# Editing a nanobody against cyanophage Pam3 gp18

The target is a protein containing the gp18 baseplate plug domain of cyanophage Pam3, and the binder is a 122-residue nanobody.

Target sequence: MGISTIPLRAIASQSVNVILAGQPCTIDLRQRGGRQYLSLSLNGTPICQGVLLVNRSAIVRAAYTGFIGDIAVIDTQGDDAPEYTGWGTRWFLAFNDAV

Starting nanobody: EVQLQASGGGFVQPGGSLRLSCAASGSLSSIKEVGWFRQAPGKEREFVSAISNSRFMASYYADSVKGRFTISRDNSKNTVYLQMNSLRAEDTATYYCAPDSALGNLDDDGYWGQGTQVTVSS

Predicted complex (target, then binder):
């Protein structure tokens, strides 16, 4: 199974240091205008910045960035963009190392 | 039941550093997550940082402290540390550490324990 869930806290903004497929990453989540935006860094190097989160869309999308895998939001109860109060109950941030 | 005790607060100048300790009365490895929270006078308690005991090795930071604060865990000393660098006046607060049961609900009055005062002023 190449998919795992990155644990998030149900708060409006957070920075998460996490190891994904052996890659030391920082994921920054920021609330703006009622929406959640994601930035990803690998070893301090930006991979993507300020990506608007929507359901089931691959976030990194570029194989040549040097990042192994991709990240997407999964809505387990519908087809809506994530709301921060639902992180860890309705919406989950998934990491797929098989892409 | 494992108890958590925050300590290490004090007075520090802006731009200074301070390290807080959260000591567990028993085995820290039995606690899935330890979090730091703070409350300034007249304000609601807010999340600062947390560290997970999971194989994901996850650590979490509020946006306001990202890049300045570092959370760490030393299981041999049964202690979680919060290293606070580049301190600002707005970091002045009573700091609390709490176990898993404080997750996601900042108005829960259970088990907050004693806090440690951090004062940042010139």
């Amino acid at each position: 199974m190449g998919i795992s869930t990155i644990p998030l806290r149900a708060i409006a903004s957070q920075s998460v240091n996490v190891i994904l497929a052996g890659q030391p990453c920082t994921i920054d989540l920021r609330q703006r205008g009622g929406r959640q935006y994601l930035s990803l860094s690998l070893n301090g190097t930006p991979i993507c910045q300020g990506v608007l989160l929507v359901n089931r869309s691959a976030i990194v999308r570029a194989a040549y960035t040097g990042f192994i895998g991709d990240i997407a939001v999964i809505d387990t109860q519908g087809d809506d963009a994530p709301e921060y109060t639902g992180w860890g109950t309705r919406w989950f941030l998934a990491f797929n190392d098989a892409v | 039941e494992v108890q958590l005790q925050a300590s290490g607060g004090g007075f520090v100048q802006p731009g200074g550093s301070l390290r807080l300790s959260c000591a567990a009365s028993g085995s820290l490895s039995s606690i899935k997550e330890v979090g730091w929270f703070r409350q300034a006078p007249g304000k609601e308690r807010e999340f600062v940082s947390a560290i997970s005991n999971s194989r994901f090795m996850a650590s979490y930071y509020a946006d306001s402290v990202k890049g300045r604060f570092t959370i760490s865990r030393d299981n041999s000393k049964n202690t979680v540390y919060l290293q606070m660098n580049s301190l600002r006046a707005e970091d002045t607060a009573t700091y609390y550490c709490a176990p898993d049961s404080a997750l996601g609900n900042l108005d829960d009055d259970g088990y907050w324990g004693q806090g440690t005062q951090v004062t940042v002023s010139s």

Numbering runs sequentially along each chain, without an antibody numbering scheme. All structures and binding outcomes here are computational estimates, and none has been measured.

The starting nanobody lies along a target strand, with its Ser59 and Tyr61 forming backbone-to-backbone hydrogen bonds to the target's Asn17 and Ser15. In CDR2, Phe56 rests against target Pro7 and Met57 against target Ile19.

The target's Arg9, in a loop, forms a salt bridge with the nanobody's Glu33 and is flanked by its Phe47, Ala50 and Tyr60. Tyr60 also hydrogen-bonds to the backbone of target Pro7 and lies against that residue and Val16. Elsewhere in the framework, Phe47 reaches target Ile11, Asp63 touches target Ser13, and Lys66 pairs with target Asp28.

## Candidate 1: E33S/F56L

Problem: Glu33 in CDR1 pairs with target Arg9, and Phe56 rests on target Pro7. What happens when both become smaller?

Solution: The candidate ranks worse than the start, and no reliable pose emerges. Serine cannot form a salt bridge, a plausible cost, although the leucine could also contribute.

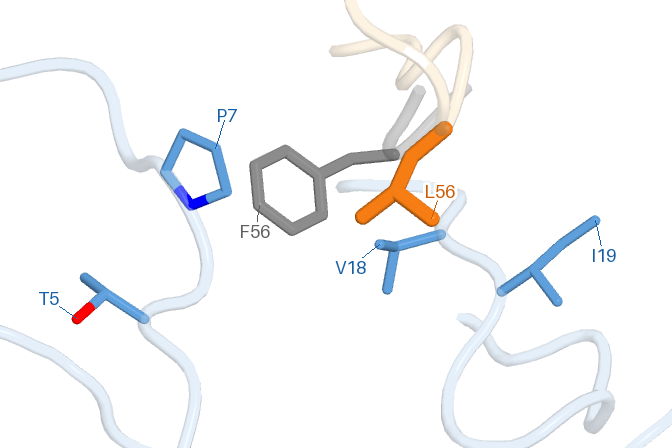
F56L near target Pro7 and Val18, on the earlier pose, with the old side chain gray, the new one orange and target residues blue. Each close-up shows one of several predicted models, with close polar atoms joined by dashes; only those that persist from model to model count as bonds in the text.

## Candidate 2: E33W/A50L

Problem: Glu33 and CDR2's Ala50 both contact target Arg9. Can larger hydrophobic residues take their places?

Solution: This pair is predicted to bind worse, and its placement is uncertain. Tryptophan can stack on arginine, but losing the opposite charge while adding bulk may outweigh that.

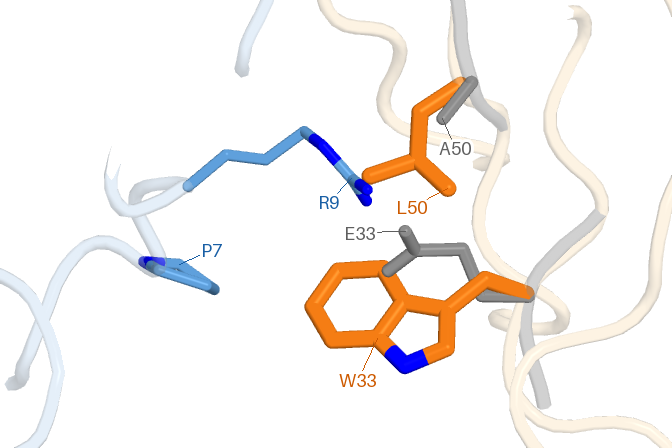
E33W/A50L beside target Pro7 and Arg9, on the earlier pose.

## Candidate 3: K32N/G104D

Problem: Neither Lys32 in CDR1 nor Gly104 in CDR3 has a lasting target contact. Does making them more negative overall matter?

Solution: The ranking is about unchanged, so the starting design stays. Both new residues remain off the interface, and an added contact between Phe56 and target Ser4 brings no evident benefit.

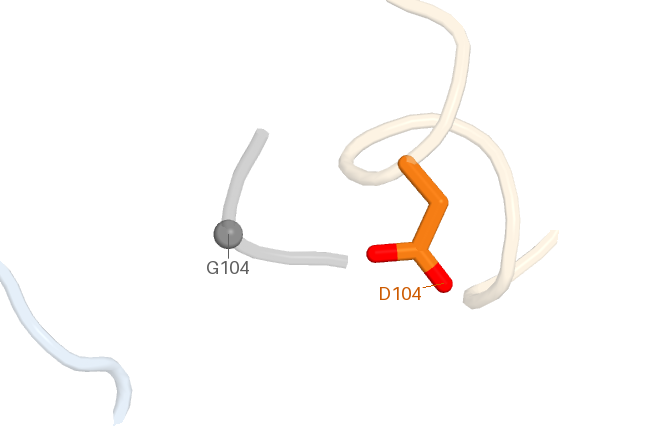
G104D, with the old binder laid onto the new pose and no target residue close enough to draw.

## Candidate 4: F56Y/S59D

Problem: Phe56 touches target Pro7, while Ser59 bonds through its backbone to target Asn17. How do an added hydroxyl and a negative charge fare?

Solution: The edits are computed to be unfavorable, and no dependable pose results. Aspartate tends to suit strands poorly and might disturb the pairing, but its effect cannot be separated from the tyrosine's.

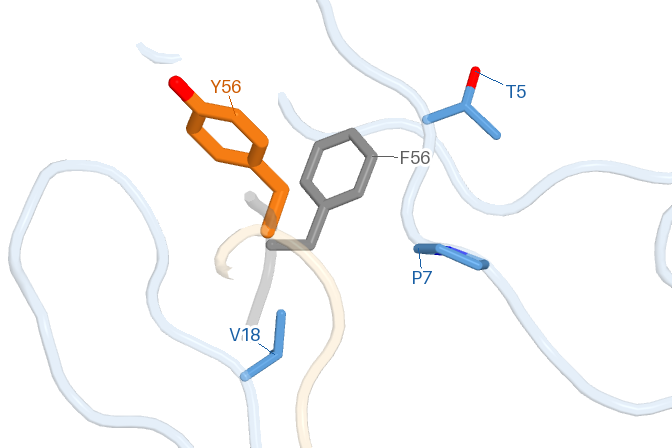
F56Y near target Thr5, Pro7 and Val18, on the earlier pose.

## Candidate 5: F56A/M57W

Problem: Phe56 lies on target Pro7 and Met57 on target Ile19. What if the aromatic bulk moves one position along?

Solution: The candidate ranks worse and cannot be placed with confidence. Alanine offers little surface for packing, and tryptophan may fit awkwardly where a flexible chain lay.

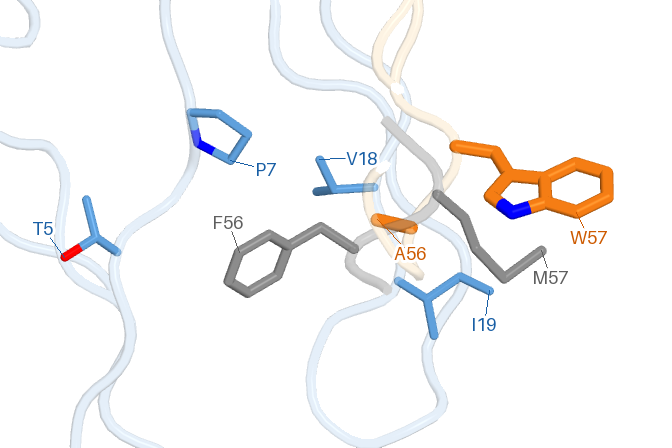
F56A/M57W near target Pro7, Val18 and Ile19.

## Candidate 6: M57F

Problem: Met57 contacts target Ile19. Does phenylalanine, another hydrophobic residue, serve as well?

Solution: Predicted binding is worse, with no settled pose. This single edit suggests that hydrophobicity is insufficient at position 57 and that a rigid ring fits poorly.

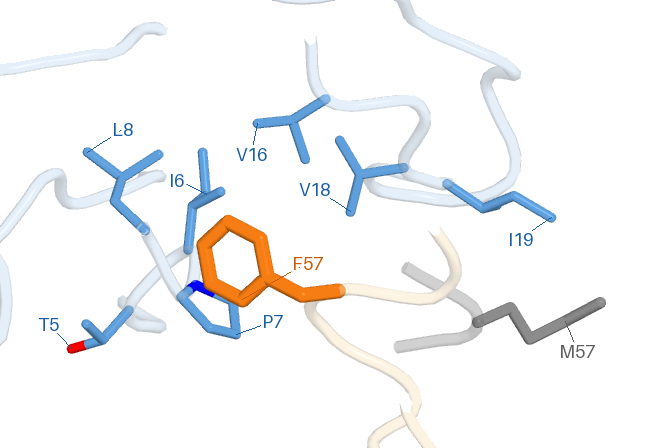
M57F near target Val16, Val18 and Ile19, on the earlier pose.

## Candidate 7: M57K/A58I

Problem: Met57 lies against target Ile19, and Ala58 only grazes target Asn17. What do lysine and isoleucine do here?

Solution: The modelled interface improves, making this the best design so far, and both edits carry forward. Lys57 keeps the Ile19 contact, presumably through its hydrocarbon stem, while Ile58 reaches target Val16 and Val18. Isoleucine favors strands and suits these greasy neighbors, though neither edit is tested alone.

Asp63 loses target Ser13, and Phe56 leaves target Pro7. Phe56 now lies against the target's Ser4, Val18 and Leu20 and makes a backbone hydrogen bond with its Ile19.

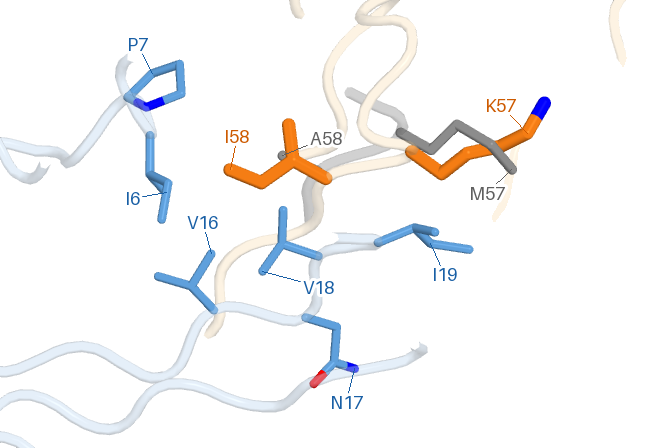
M57K/A58I beside target Val16, Val18 and Ile19.

## Candidate 8: E33W/F56L

Problem: Glu33 still pairs with target Arg9, and Phe56 sits by target Val18 and Leu20. Are tryptophan and leucine tolerated in this setting?

Solution: The candidate ranks far worse than the best design so far and has no reliable pose. Loss of the salt bridge is again a likely cause, though the two edits are confounded.

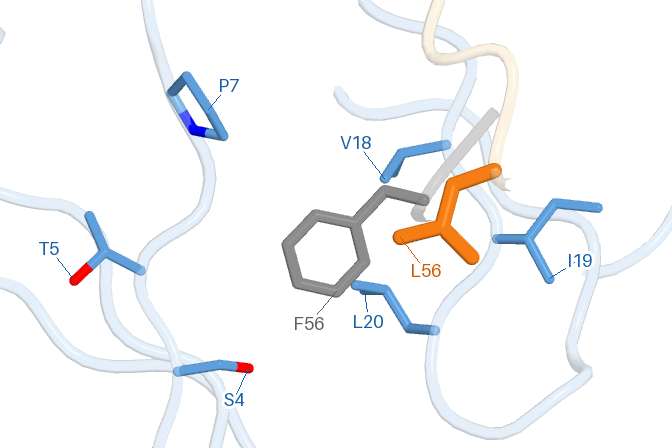
F56L near target Ser4, Val18 and Leu20, on the earlier pose.

## Candidate 9: S59Y/L103V

Problem: Ser59 pairs with the backbone of target Asn17, and Leu103 in CDR3 brushes target Arg9 and Ile11. What follows from enlarging the first and trimming the second?

Solution: The pair is predicted to bind far worse, with its position unresolved. Since Leu103 makes so little contact, suspicion falls on the ring introduced at the strand pairing.

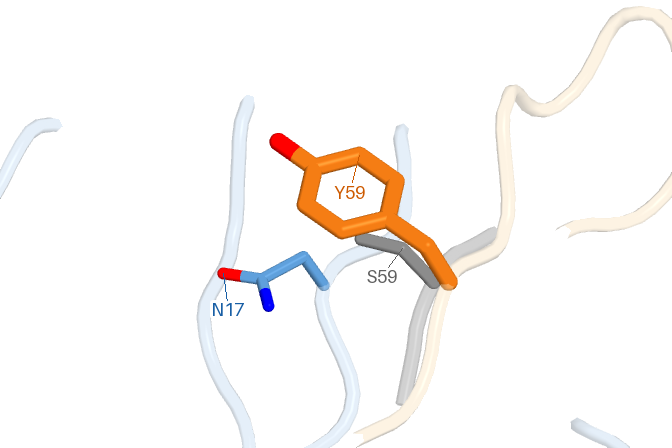
S59Y beside target Asn17.

## Candidate 10: S59F/L103V

Problem: Ser59, opposite target Asn17, now becomes phenylalanine, and the lightly touching Leu103 again becomes valine. Does omitting the ring's hydroxyl matter?

Solution: This candidate also ranks far worse than the best design so far and lacks a trustworthy pose. The hydroxyl is therefore unlikely to be the problem, leaving the ring or the valine.

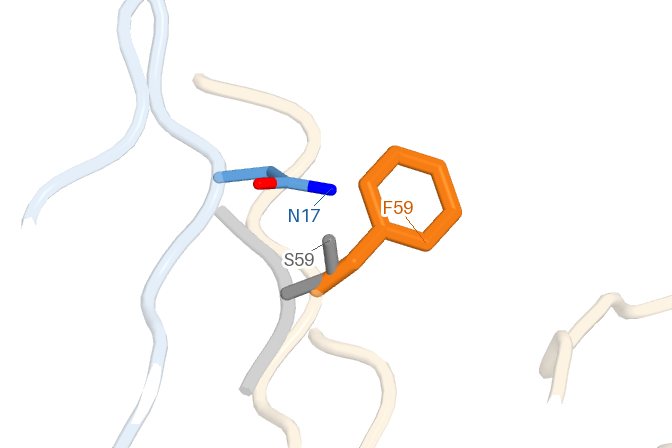
S59F beside target Asn17.

## Candidate 11: S59Y

Problem: What happens if Ser59, the backbone partner of target Asn17, becomes tyrosine while Leu103 stays?

Solution: The edit is computed to be strongly unfavorable, again without a dependable pose. Tyrosine alone is enough to cause a large loss. Even where the hydrogen bond belongs to the backbone, a bulky side chain may hinder the strands' approach.

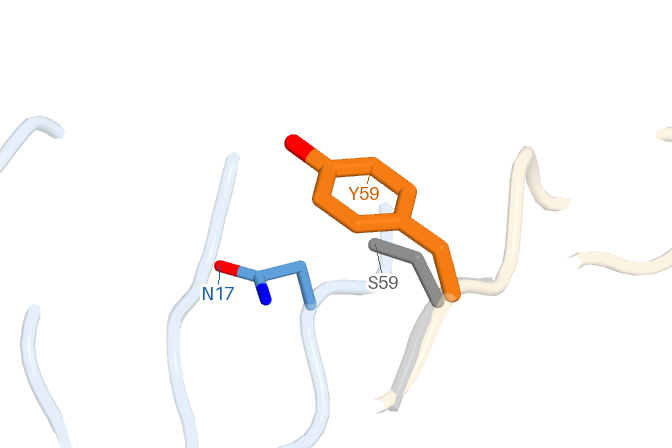
S59Y, as a lone edit, beside target Asn17.

## Candidate 12: F56M

Problem: Phe56 contacts the target's Ser4, Val18 and Leu20 and bonds to the backbone of its Ile19. How does methionine compare?

Solution: It ranks far better, so Met56 joins the best design so far. It retains the Val18 contact and the Ile19 bond but gives up Ser4 and Leu20. Ile58 also loses target Val16, and Tyr60 loses a contact with target Leu8.

These losses do not explain the gain. Perhaps a flexible hydrophobic chain lets the strands pair with less strain.

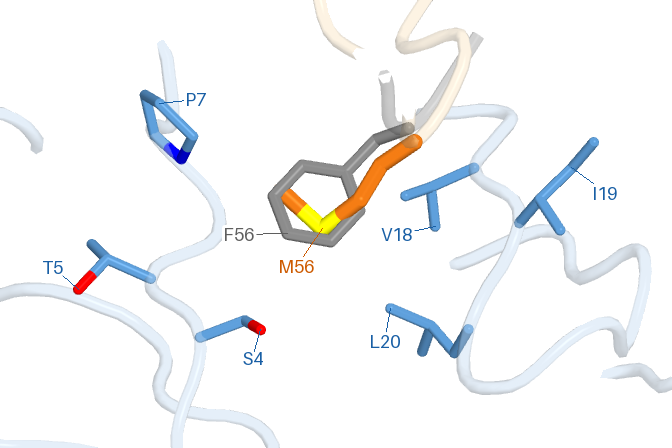
F56M near target Val18, Ile19 and Leu20.

## Candidate 13: M56Y/D107S

Problem: Met56 touches target Val18 and bonds to target Ile19, while Asp107 in CDR3 has no regular contact. What do tyrosine and serine change?

Solution: The modelled interface deteriorates sharply. Tyr56 keeps the backbone bond but loses Val18, and Ser107 stays off the target. This fits a preference for flexible packing at position 56, although an indirect effect of Ser107 remains possible.

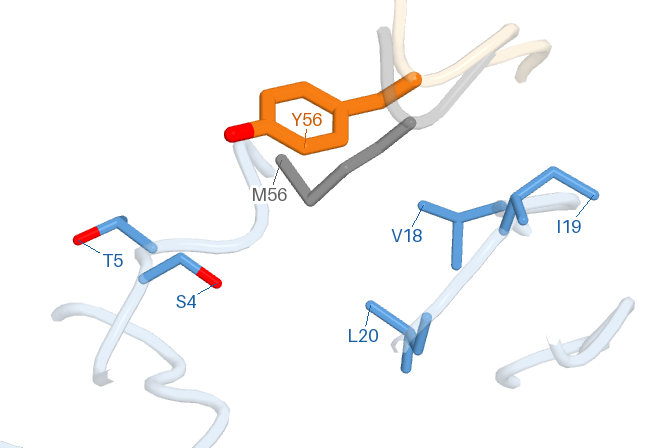
M56Y near target Val18, Ile19 and Leu20.

## Candidate 14: E33D/I58V

Problem: Glu33 pairs with target Arg9, and Ile58 touches target Pro7 and Val18. Can each spare one carbon?

Solution: The candidate is predicted to bind far worse. Val58 keeps both contacts, but Asp33 no longer holds Arg9, which pairs with the nanobody's Asp100 instead. Glutamate's reach probably matters as well as its charge, though thinner packing by valine may contribute.

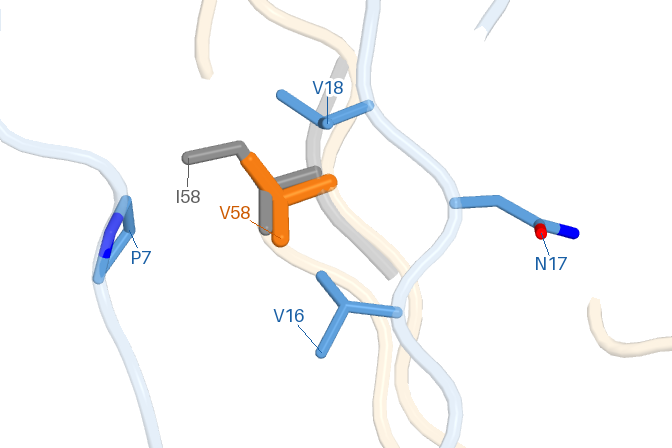
I58V near target Pro7, Val16 and Val18.

## Candidate 15: S59L

Problem: Ser59 bonds to the backbone of target Asn17. How does a larger, nonaromatic side chain fare?

Solution: Leucine ranks worse, even though it preserves the bond and adds packing against Asn17. A hydrophobic group may be a poor partner for this polar residue, so an extra contact need not help.

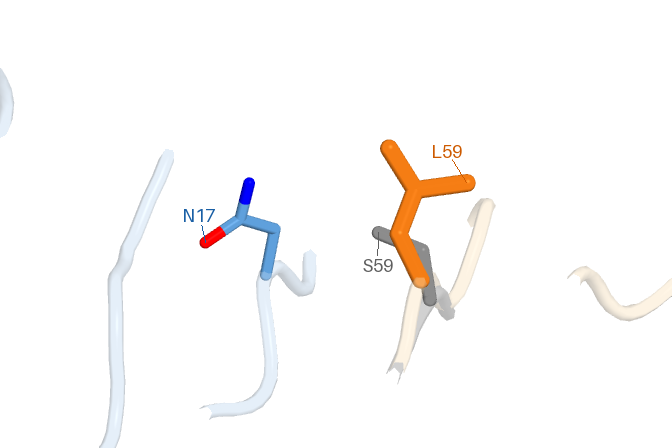
S59L beside target Asn17.

## Candidate 16: K32N/L103T

Problem: In the best design so far, neither Lys32 nor Leu103 touches the target consistently. What comes of making both small, neutral and polar?

Solution: The candidate ranks better, and both edits are kept. Neither new residue forms a lasting contact, so contacts do not explain the gain. K32N also appeared in an earlier pair with no clear effect, but neither edit can be credited alone.

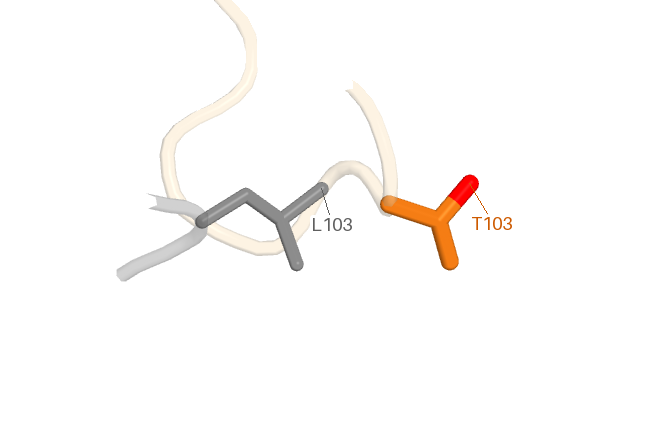
L103T, with the old binder laid onto the new pose and no target residue close enough to draw.

## The resulting design

The best design overall carries K32N/F56M/M57K/A58I/L103T. It ranks far better than the start, and its predicted interface is moderately confident.

Final nanobody: EVQLQASGGGFVQPGGSLRLSCAASGSLSSINEVGWFRQAPGKEREFVSAISNSRMKISYYADSVKGRFTISRDNSKNTVYLQMNSLRAEDTATYYCAPDSATGNLDDDGYWGQGTQVTVSS

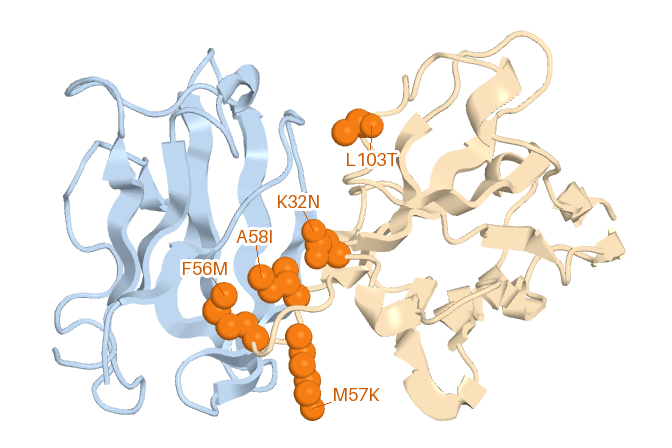
The final complex, with the target pale blue, the binder pale orange and side chains that differ from the start as orange spheres.

## What this target wants from a binder

The predictions favor a binder that pairs along the target strand, with positions 56, 59 and 61 bonding to the backbones of target Ile19, Asn17 and Ser15. They favor flexible methionine at 56 and isoleucine at 58 against target Val18, a long, slender chain such as lysine at 57 against target Ile19, and small, polar serine at 59.

At target Arg9 they favor glutamate at position 33, since every candidate replacing it ranks worse, though always alongside another edit. Phe47 and Tyr60 supply aromatic packing around that arginine, Asp63 touches target Ser13, and Lys66 pairs with target Asp28. These framework contacts are present in the final model but were never tested by an edit.

The predictions argue against rings at 56, 57 and 59, bulk at 59, and shortening or neutralizing Glu33. Against this target, side chains that fit the strand pairing appear to matter more than additional contacts.